# A minibinder against a bacterial SET domain methyltransferase

We start with a 68-residue minibinder that lays an edge strand alongside a strand of its target, a bacterial SET domain-containing protein-lysine N-methyltransferase. The structures and binding effects we'll see are computed rather than measured, so they may be mistaken.

Target: MPIATRGEYWFVKQSKVHGRGLFARTDIPKGATIIEYTGKRMPPDALPDIDEDDPDAHHTVIFTLEDGWLLDAAQGGNAAQFANHSCHPNCETFEENGRIFIRALRKISKGTELVYDYHLHLSGRFKKRWLVDYACYCAARNCRRILLNRKIPSKYIHLI

Starting design: RKLGPDEYLQGVIIYPPNPGEYLVNLFRVRRGDDRRKRPVADARADTLREAVRLAFELRADYEAKLAQ

The two are predicted to dock like this:
């Protein structure tokens, strides 16, 4: 079943930064629910069916939900999976009754890319290789330059 | 310390573009303030099977700590 490429508030288009993205189809009021993040719901002991050789198979986020189930958008999901990361987001995800949604943090003008902060984190001593492994190109004015929500140590600033 | 009535746990598994390993995060989230998720545990895995196992292990371990 092909993935729908537009809804009330959103449409799919190639992003200037990476791959496909979600874009505002109309002006979106602050707080509006834009799209549900759908996918296959699986119990805790299920293993997602992923083709390790498919180069696109690794771009999908898998959630574990409040009730302990998995949500894998790579299996039967919708266009919400194409929403890109930004260090200065205009959207957020939220979970309600075992469902994940994307909503507007503020009023969003028609044509604007819909982006949220993925909130990725790794604890421990900062590693130089993370500058490459988790590089962020969101182009936000205050971009962290990495997807991780970590401060880059001053000794590495010359490398970015 | 314990989860409040408006708090919940959410796990995230992602394979970043460049490394050969999965990143597993566990967040403590307050309803209505979801963009300020607090990371409370993380792990890395070489395979998706191991990442899923770790996601549930991190949750169980954290829940056990909250019960103490």
């Amino acid at each position: 079943m092909p993935i729908a490429t537009r809804g009330e508030y959103w449409f799919v288009k190639q992003s200037k930064v990476h791959g496909r993205g979600l874009f505002a189809r109309t002006d979106i009021p602050k707080g509006a629910t834009i799209i549900e993040y759908t996918g296959k719901r699986m119990p805790p002991d299920a293993l997602p069916d992923i083709d390790e050789d498919d180069p696109d198979a690794h771009h999908t986020v898998i959630f574990t939900l409040e009730d302990g189930w998995l949500l894998d958008a790579a299996q039967g999901g919708n266009a919400a999976q194409f929403a890109n990361h930004s260090c200065h987001p205009n959207c957020e995800t939220f979970e309600e009754n075992g469902r994940i949604f994307i909503r507007a943090l503020r009023k969003i003008s028609k044509g604007t890319e819909l982006v949220y902060d993925y909130h990725l984190h790794l604890s421990g001593r900062f590693k130089k290789r993370w500058l490459v492994d988790y590089a962020c190109y969101c182009a936000a004015r205050n971009c962290r330059r990495i997807l991780l929500n970590r401060k880059i140590p001053s000794k590495y600033i010359h490398l970015i | 310390r314990k989860l409040g009535p408006d708090e919940y746990l959410q796990g995230v598994i992602i394979y970043p573009p460049n490394p050969g390993e999965y990143l597993v995060n566990l967040f403590r989230v307050r309803r209505g303030d979801d963009r300020r998720k607090r990371p409370v545990a993380d792990a890395r895995a070489d395979t998706l099977r191991e990442a899923v196992r770790l996601a549930f292990e991190l949750r169980a371990d954290y829940e056990a700590k909250l019960a103490q």

In the binder's first strand, G11 and I13 pair backbones with target T64 and I62. Its second and third strands cover the target loop from H119 to S123. The binder loop between them reaches target E92 to F94, and its helix lies over target P44, P48 and L70.

Each design is compared with the parent sequence, the best so far, which changes only when predicted binding improves.

## The sheet and its surroundings

We begin in the first strand with G11->Q, and predicted binding is much weaker. Glutamine keeps the backbone pairing with target T64 and adds side-chain contact there, but binder Y8 and Q10 shift from target E95 toward T93 and F94. Making room for a side chain may displace the neighbouring stretch of strand.

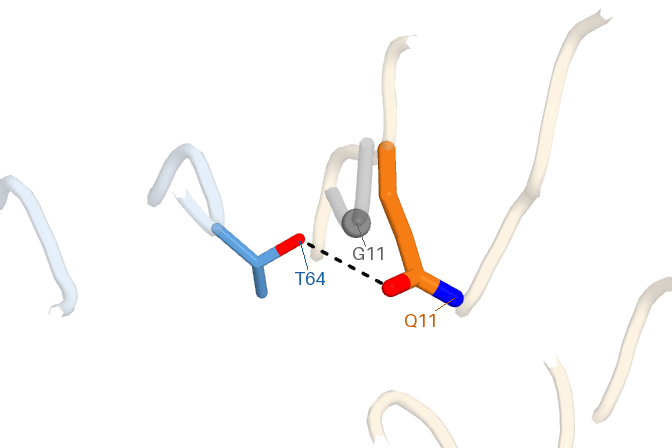
G11->Q beside target T64, with the old side chain gray, the new one orange and target residues blue. Only one of the repeated predictions is pictured each time, with dashes for its possible hydrogen bonds; the discussion ignores those that don't recur across predictions.

Further along, P16->H leaves predicted affinity about the same. Histidine rests against target Y134 as proline does, so one ring seems to stand in for the other. The parent sequence keeps proline.

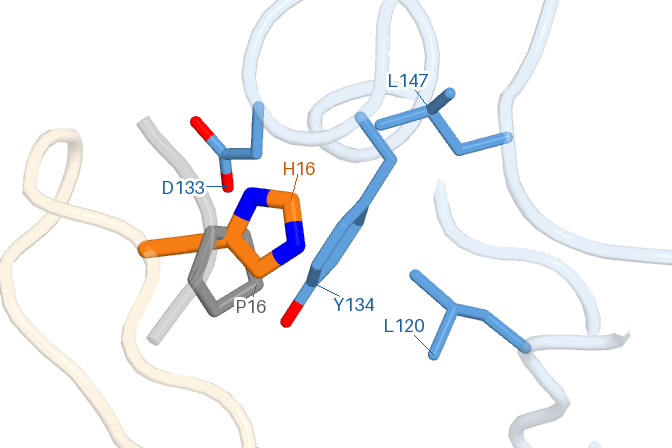
P16->H with target L120, D133, Y134 and L147.

Next come L23->Y in the second strand and R49->W in the helix, giving much lower predicted affinity. Tyrosine keeps target L122 but trades L120 for Y134, while tryptophan touches target L47 as arginine does. Binder I13 and I14 also lose packing. The bulkier rings may disturb the sheet's fit, though we can't say which matters.

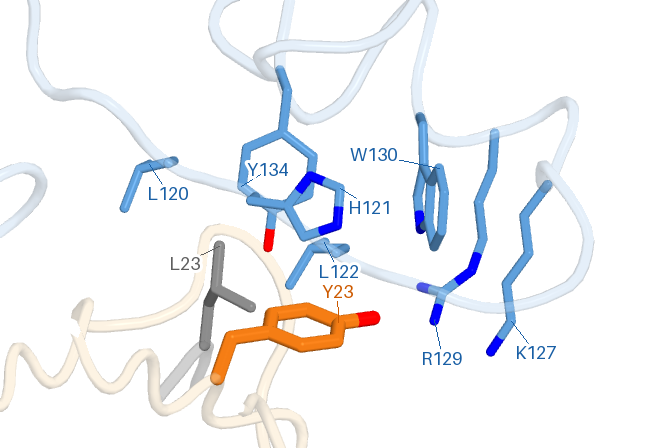
L23->Y among target residues including L120, L122 and Y134.

With P19->M in a loop and D42->F in the third strand, predicted binding is much weaker. Methionine retains proline's contacts with target D133 and Y134. Phenylalanine lies against target H121 and L122, but cannot make aspartate's hydrogen bonds to target S123, a plausible cost that this pair doesn't isolate.

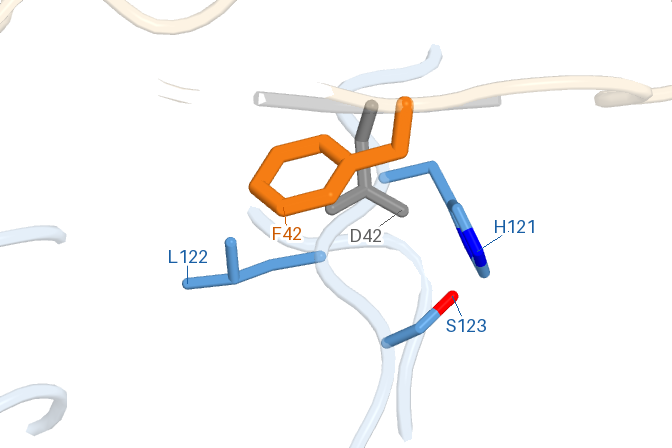
D42->F beside target H121, L122 and S123.

Back in the first strand, L9->K and Q10->P make predicted affinity far lower. Lysine settles against target E66, which leucine only grazes, while proline gives up glutamine's contacts with target F63 and E95. Backbone pairing with target T64 slips from binder G11 to V12. Proline lacks an amide hydrogen and suits strands poorly, which may explain the slip.

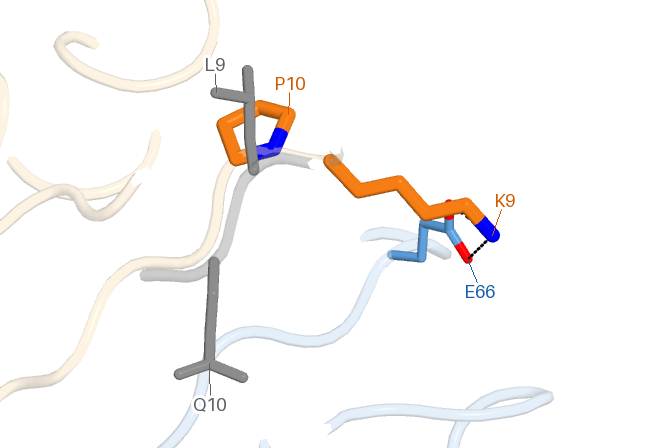
L9->K and Q10->P with target E66, the old binder overlaid on the new pose.

## The loop between the second and third strands

Here D34->Q and R35->Y together give weaker predicted binding. Neutral glutamine loses the salt bridge to target R103 and sits against target E92 and L105. Tyrosine finds no lasting contact, whereas the backbone of binder R35 hydrogen-bonds to target E92 and H119. Either loss could loosen the loop.

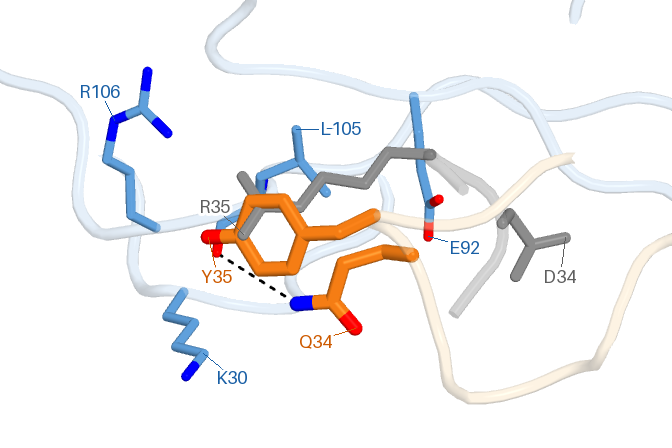
D34->Q and R35->Y near target E92 and L105, the old binder overlaid on the new pose.

Now a charge reversal, K37->E: predicted affinity is much lower. Lysine hydrogen-bonds to target T93 and lies along target H119. Glutamate does neither, making only a backbone hydrogen bond to target N149. The contacts of binder D34 and R35 change too, suggesting that lysine helps position the whole loop.

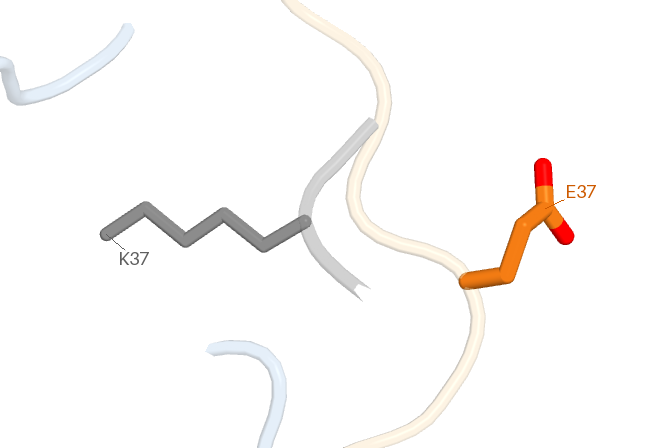
K37->E, with the old binder superimposed on the new pose.

## The helix and the sheet

The next design combines V29->I in the second strand with F56->K in the helix, and predicted binding is stronger. Neither residue at binder position 29 makes lasting target contact. Lysine exchanges phenylalanine's packing against target P44, T64 and L70 for a hydrogen bond to the P44 backbone. A flexible donor may suit this spot, though isoleucine could help within the binder. Both mutations enter the parent sequence.

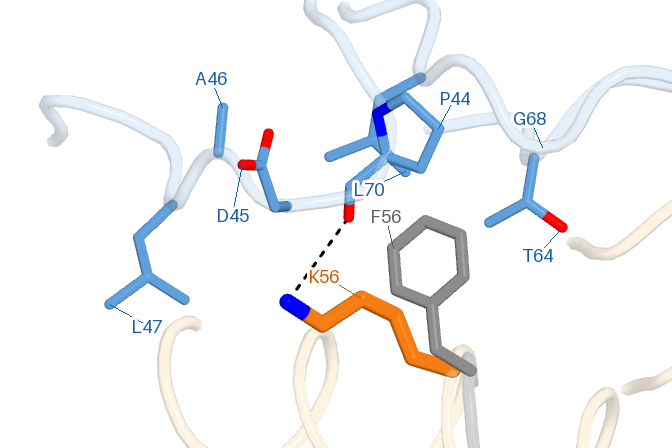
F56->K among target residues including P44, T64 and L70.

P39->Y in the third strand, with R59->T in the helix, makes predicted binding far weaker. Tyrosine meets target H121 as proline does. Arginine hydrogen-bonds to target T64 and the L65 backbone, and threonine loses that hold. Its shorter reach is the likelier cause, although the mutations aren't separated.

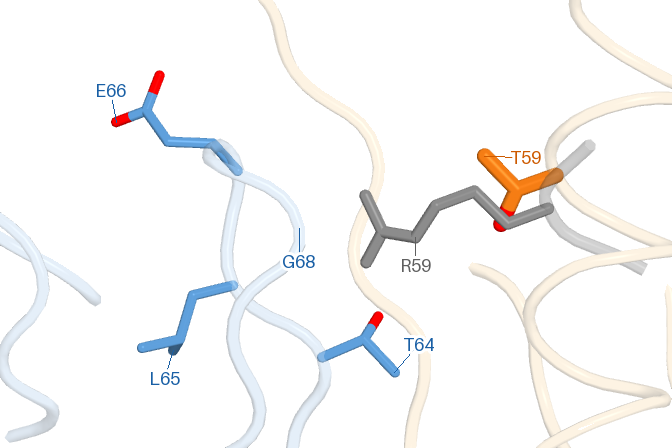
R59->T with target T64, L65, E66 and G68.

## Along the target loop from H119 to S123

Pair the loop mutation G32->Q with D42->T, and predicted affinity is much lower. Binder position 32 only brushes target R103 either way. Threonine still hydrogen-bonds to target S123, but loses the bond to its backbone and the packing against target L122 and S123. A hydroxyl may be an incomplete substitute for the carboxylate.

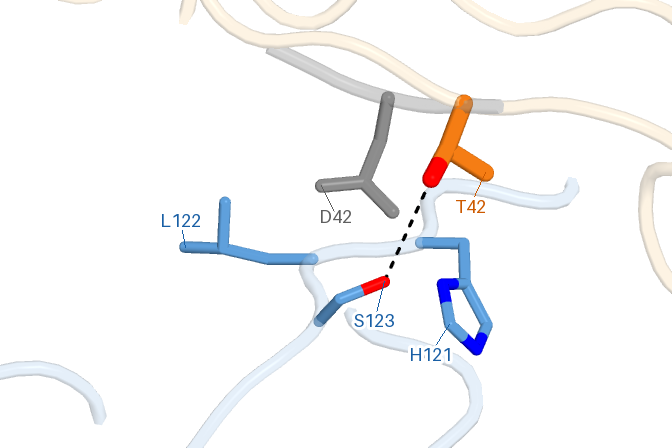
D42->T next to target H121, L122 and S123.

With K37->R, predicted binding is essentially unchanged, and lysine stays. Arginine preserves the contacts with target T93 and H119. Set beside the glutamate result, this suggests that the position suits a long, positive hydrogen-bond donor.

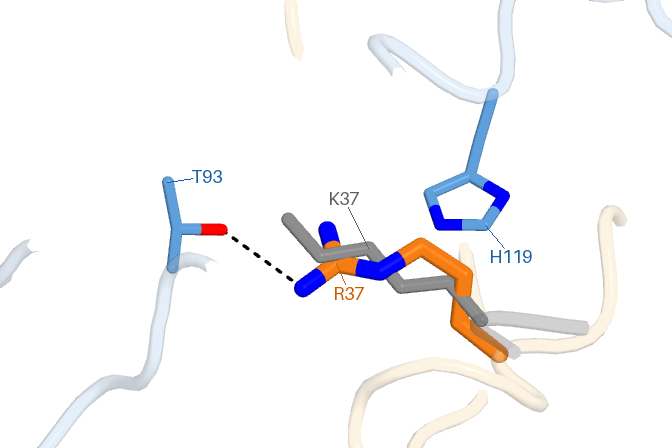
K37->R with target T93 and H119.

In the second strand, N25->Q adds a methylene, and predicted affinity is far lower. Glutamine keeps the hydrogen bond to the target H121 backbone, adds another to target H119, and touches target L120 and H121. But binder I13 and I14 lose packing against target I62, V61 and Y118. The local gain may come at the first strand's expense.

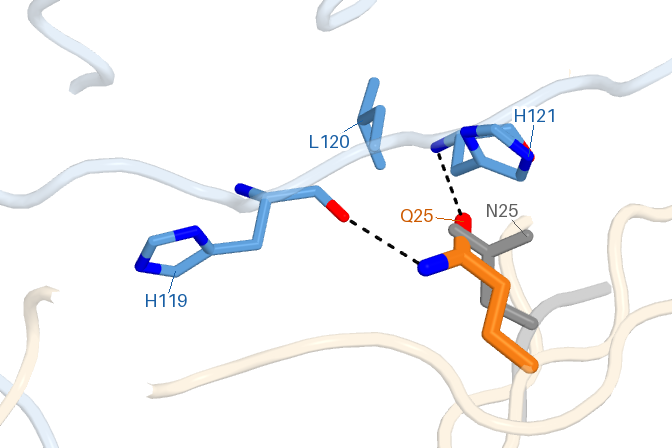
N25->Q alongside target H119, L120 and H121.

## The first strand and the loop after it

For I14->R, predicted affinity is higher. Arginine's long aliphatic stem keeps isoleucine's contacts with target V61, Y118 and L120, and the residue gains a hydrogen bond to target Y116. Adding a polar partner without giving up packing probably explains the gain. R14 joins the parent sequence.

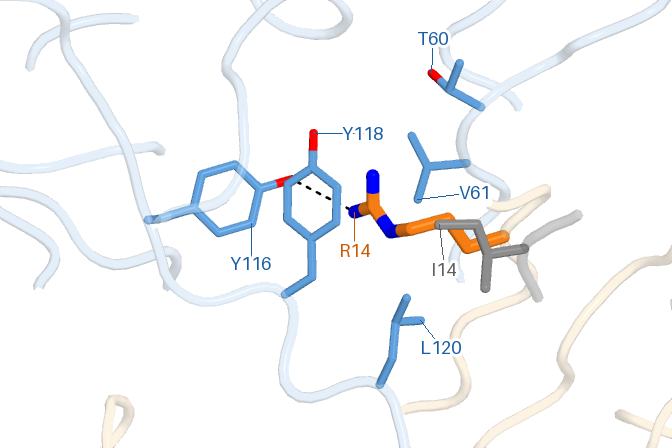
I14->R among target V61, Y116, Y118 and L120.

Combining G11->H with R14->M gives much weaker predicted binding. Methionine keeps target V61 and L120 but loses Y118 and the Y116 hydrogen bond. Histidine presses against target T64, as glutamine does in the earlier design. Both changes could contribute.

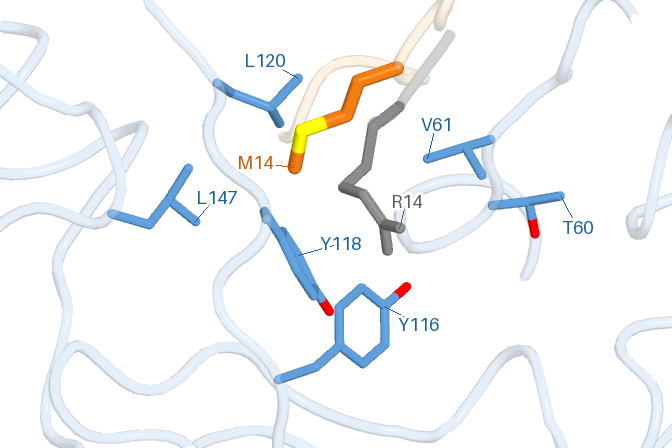
R14->M with target residues including V61, Y116, Y118 and L120.

The loop mutation N18->G, together with D42->Q in the third strand, leaves predicted affinity far lower. In the parent sequence, N18 only skims the target, while D42 hydrogen-bonds to target S123. This design can't be placed reliably on the target, so its contacts offer no explanation.

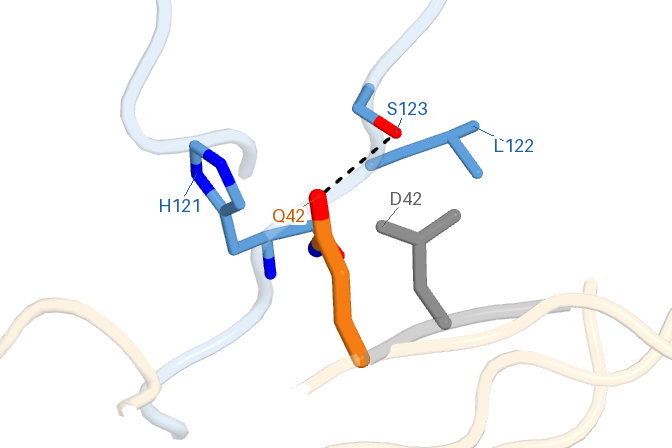
D42->Q with target H121, L122 and S123.

With P16->F and P19->A, predicted binding is stronger. Phenylalanine keeps target Y134 and also reaches target L120 and L147, while alanine preserves the contacts with target D133 and Y134. Binder R14 and L23 give up target L120. A large nonpolar ring may fill this patch better than proline or histidine, though alanine could share the credit. We keep both mutations.

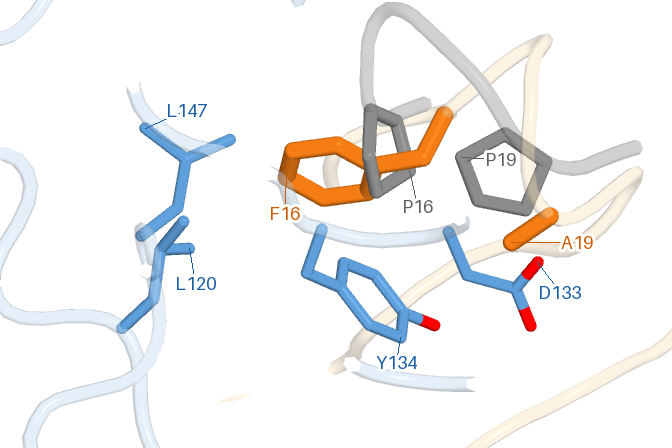
P16->F and P19->A with target L120, D133, Y134 and L147.

## The whole interface

The best design carries I14->R, P16->F, P19->A, V29->I and F56->K, and its predicted affinity is much higher than the starting design's.

Final design: RKLGPDEYLQGVIRYFPNAGEYLVNLFRIRRGDDRRKRPVADARADTLREAVRLAKELRADYEAKLAQ

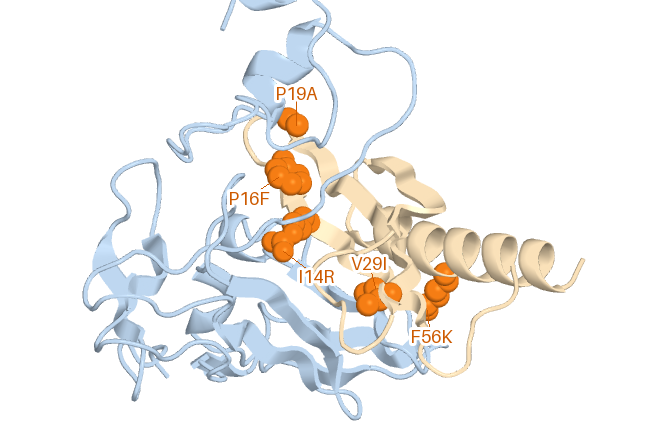
The final complex, with the target pale blue, the binder pale orange and the side chains that differ from the start as orange spheres.

So what does this target want? The predictions favor an undisturbed binder strand paired with target I62 and T64, with glycine at binder position 11. At 14 they favor a long side chain that both packs and hydrogen-bonds to target Y116, and at 16, probably, a nonpolar aromatic ring against target L120, Y134 and L147.

Around that strand, they favor polar binder residues of suitable reach: asparagine at 25, and lysine or arginine at 37. Paired mutations also support keeping binder D34, R35, D42 and R59, and using lysine at 56.

They argue against a negative charge at binder position 37, extra bulk at 11 or 25 and, less certainly, proline at 10. A new local contact can come with weaker predicted binding when the first strand loses its fit.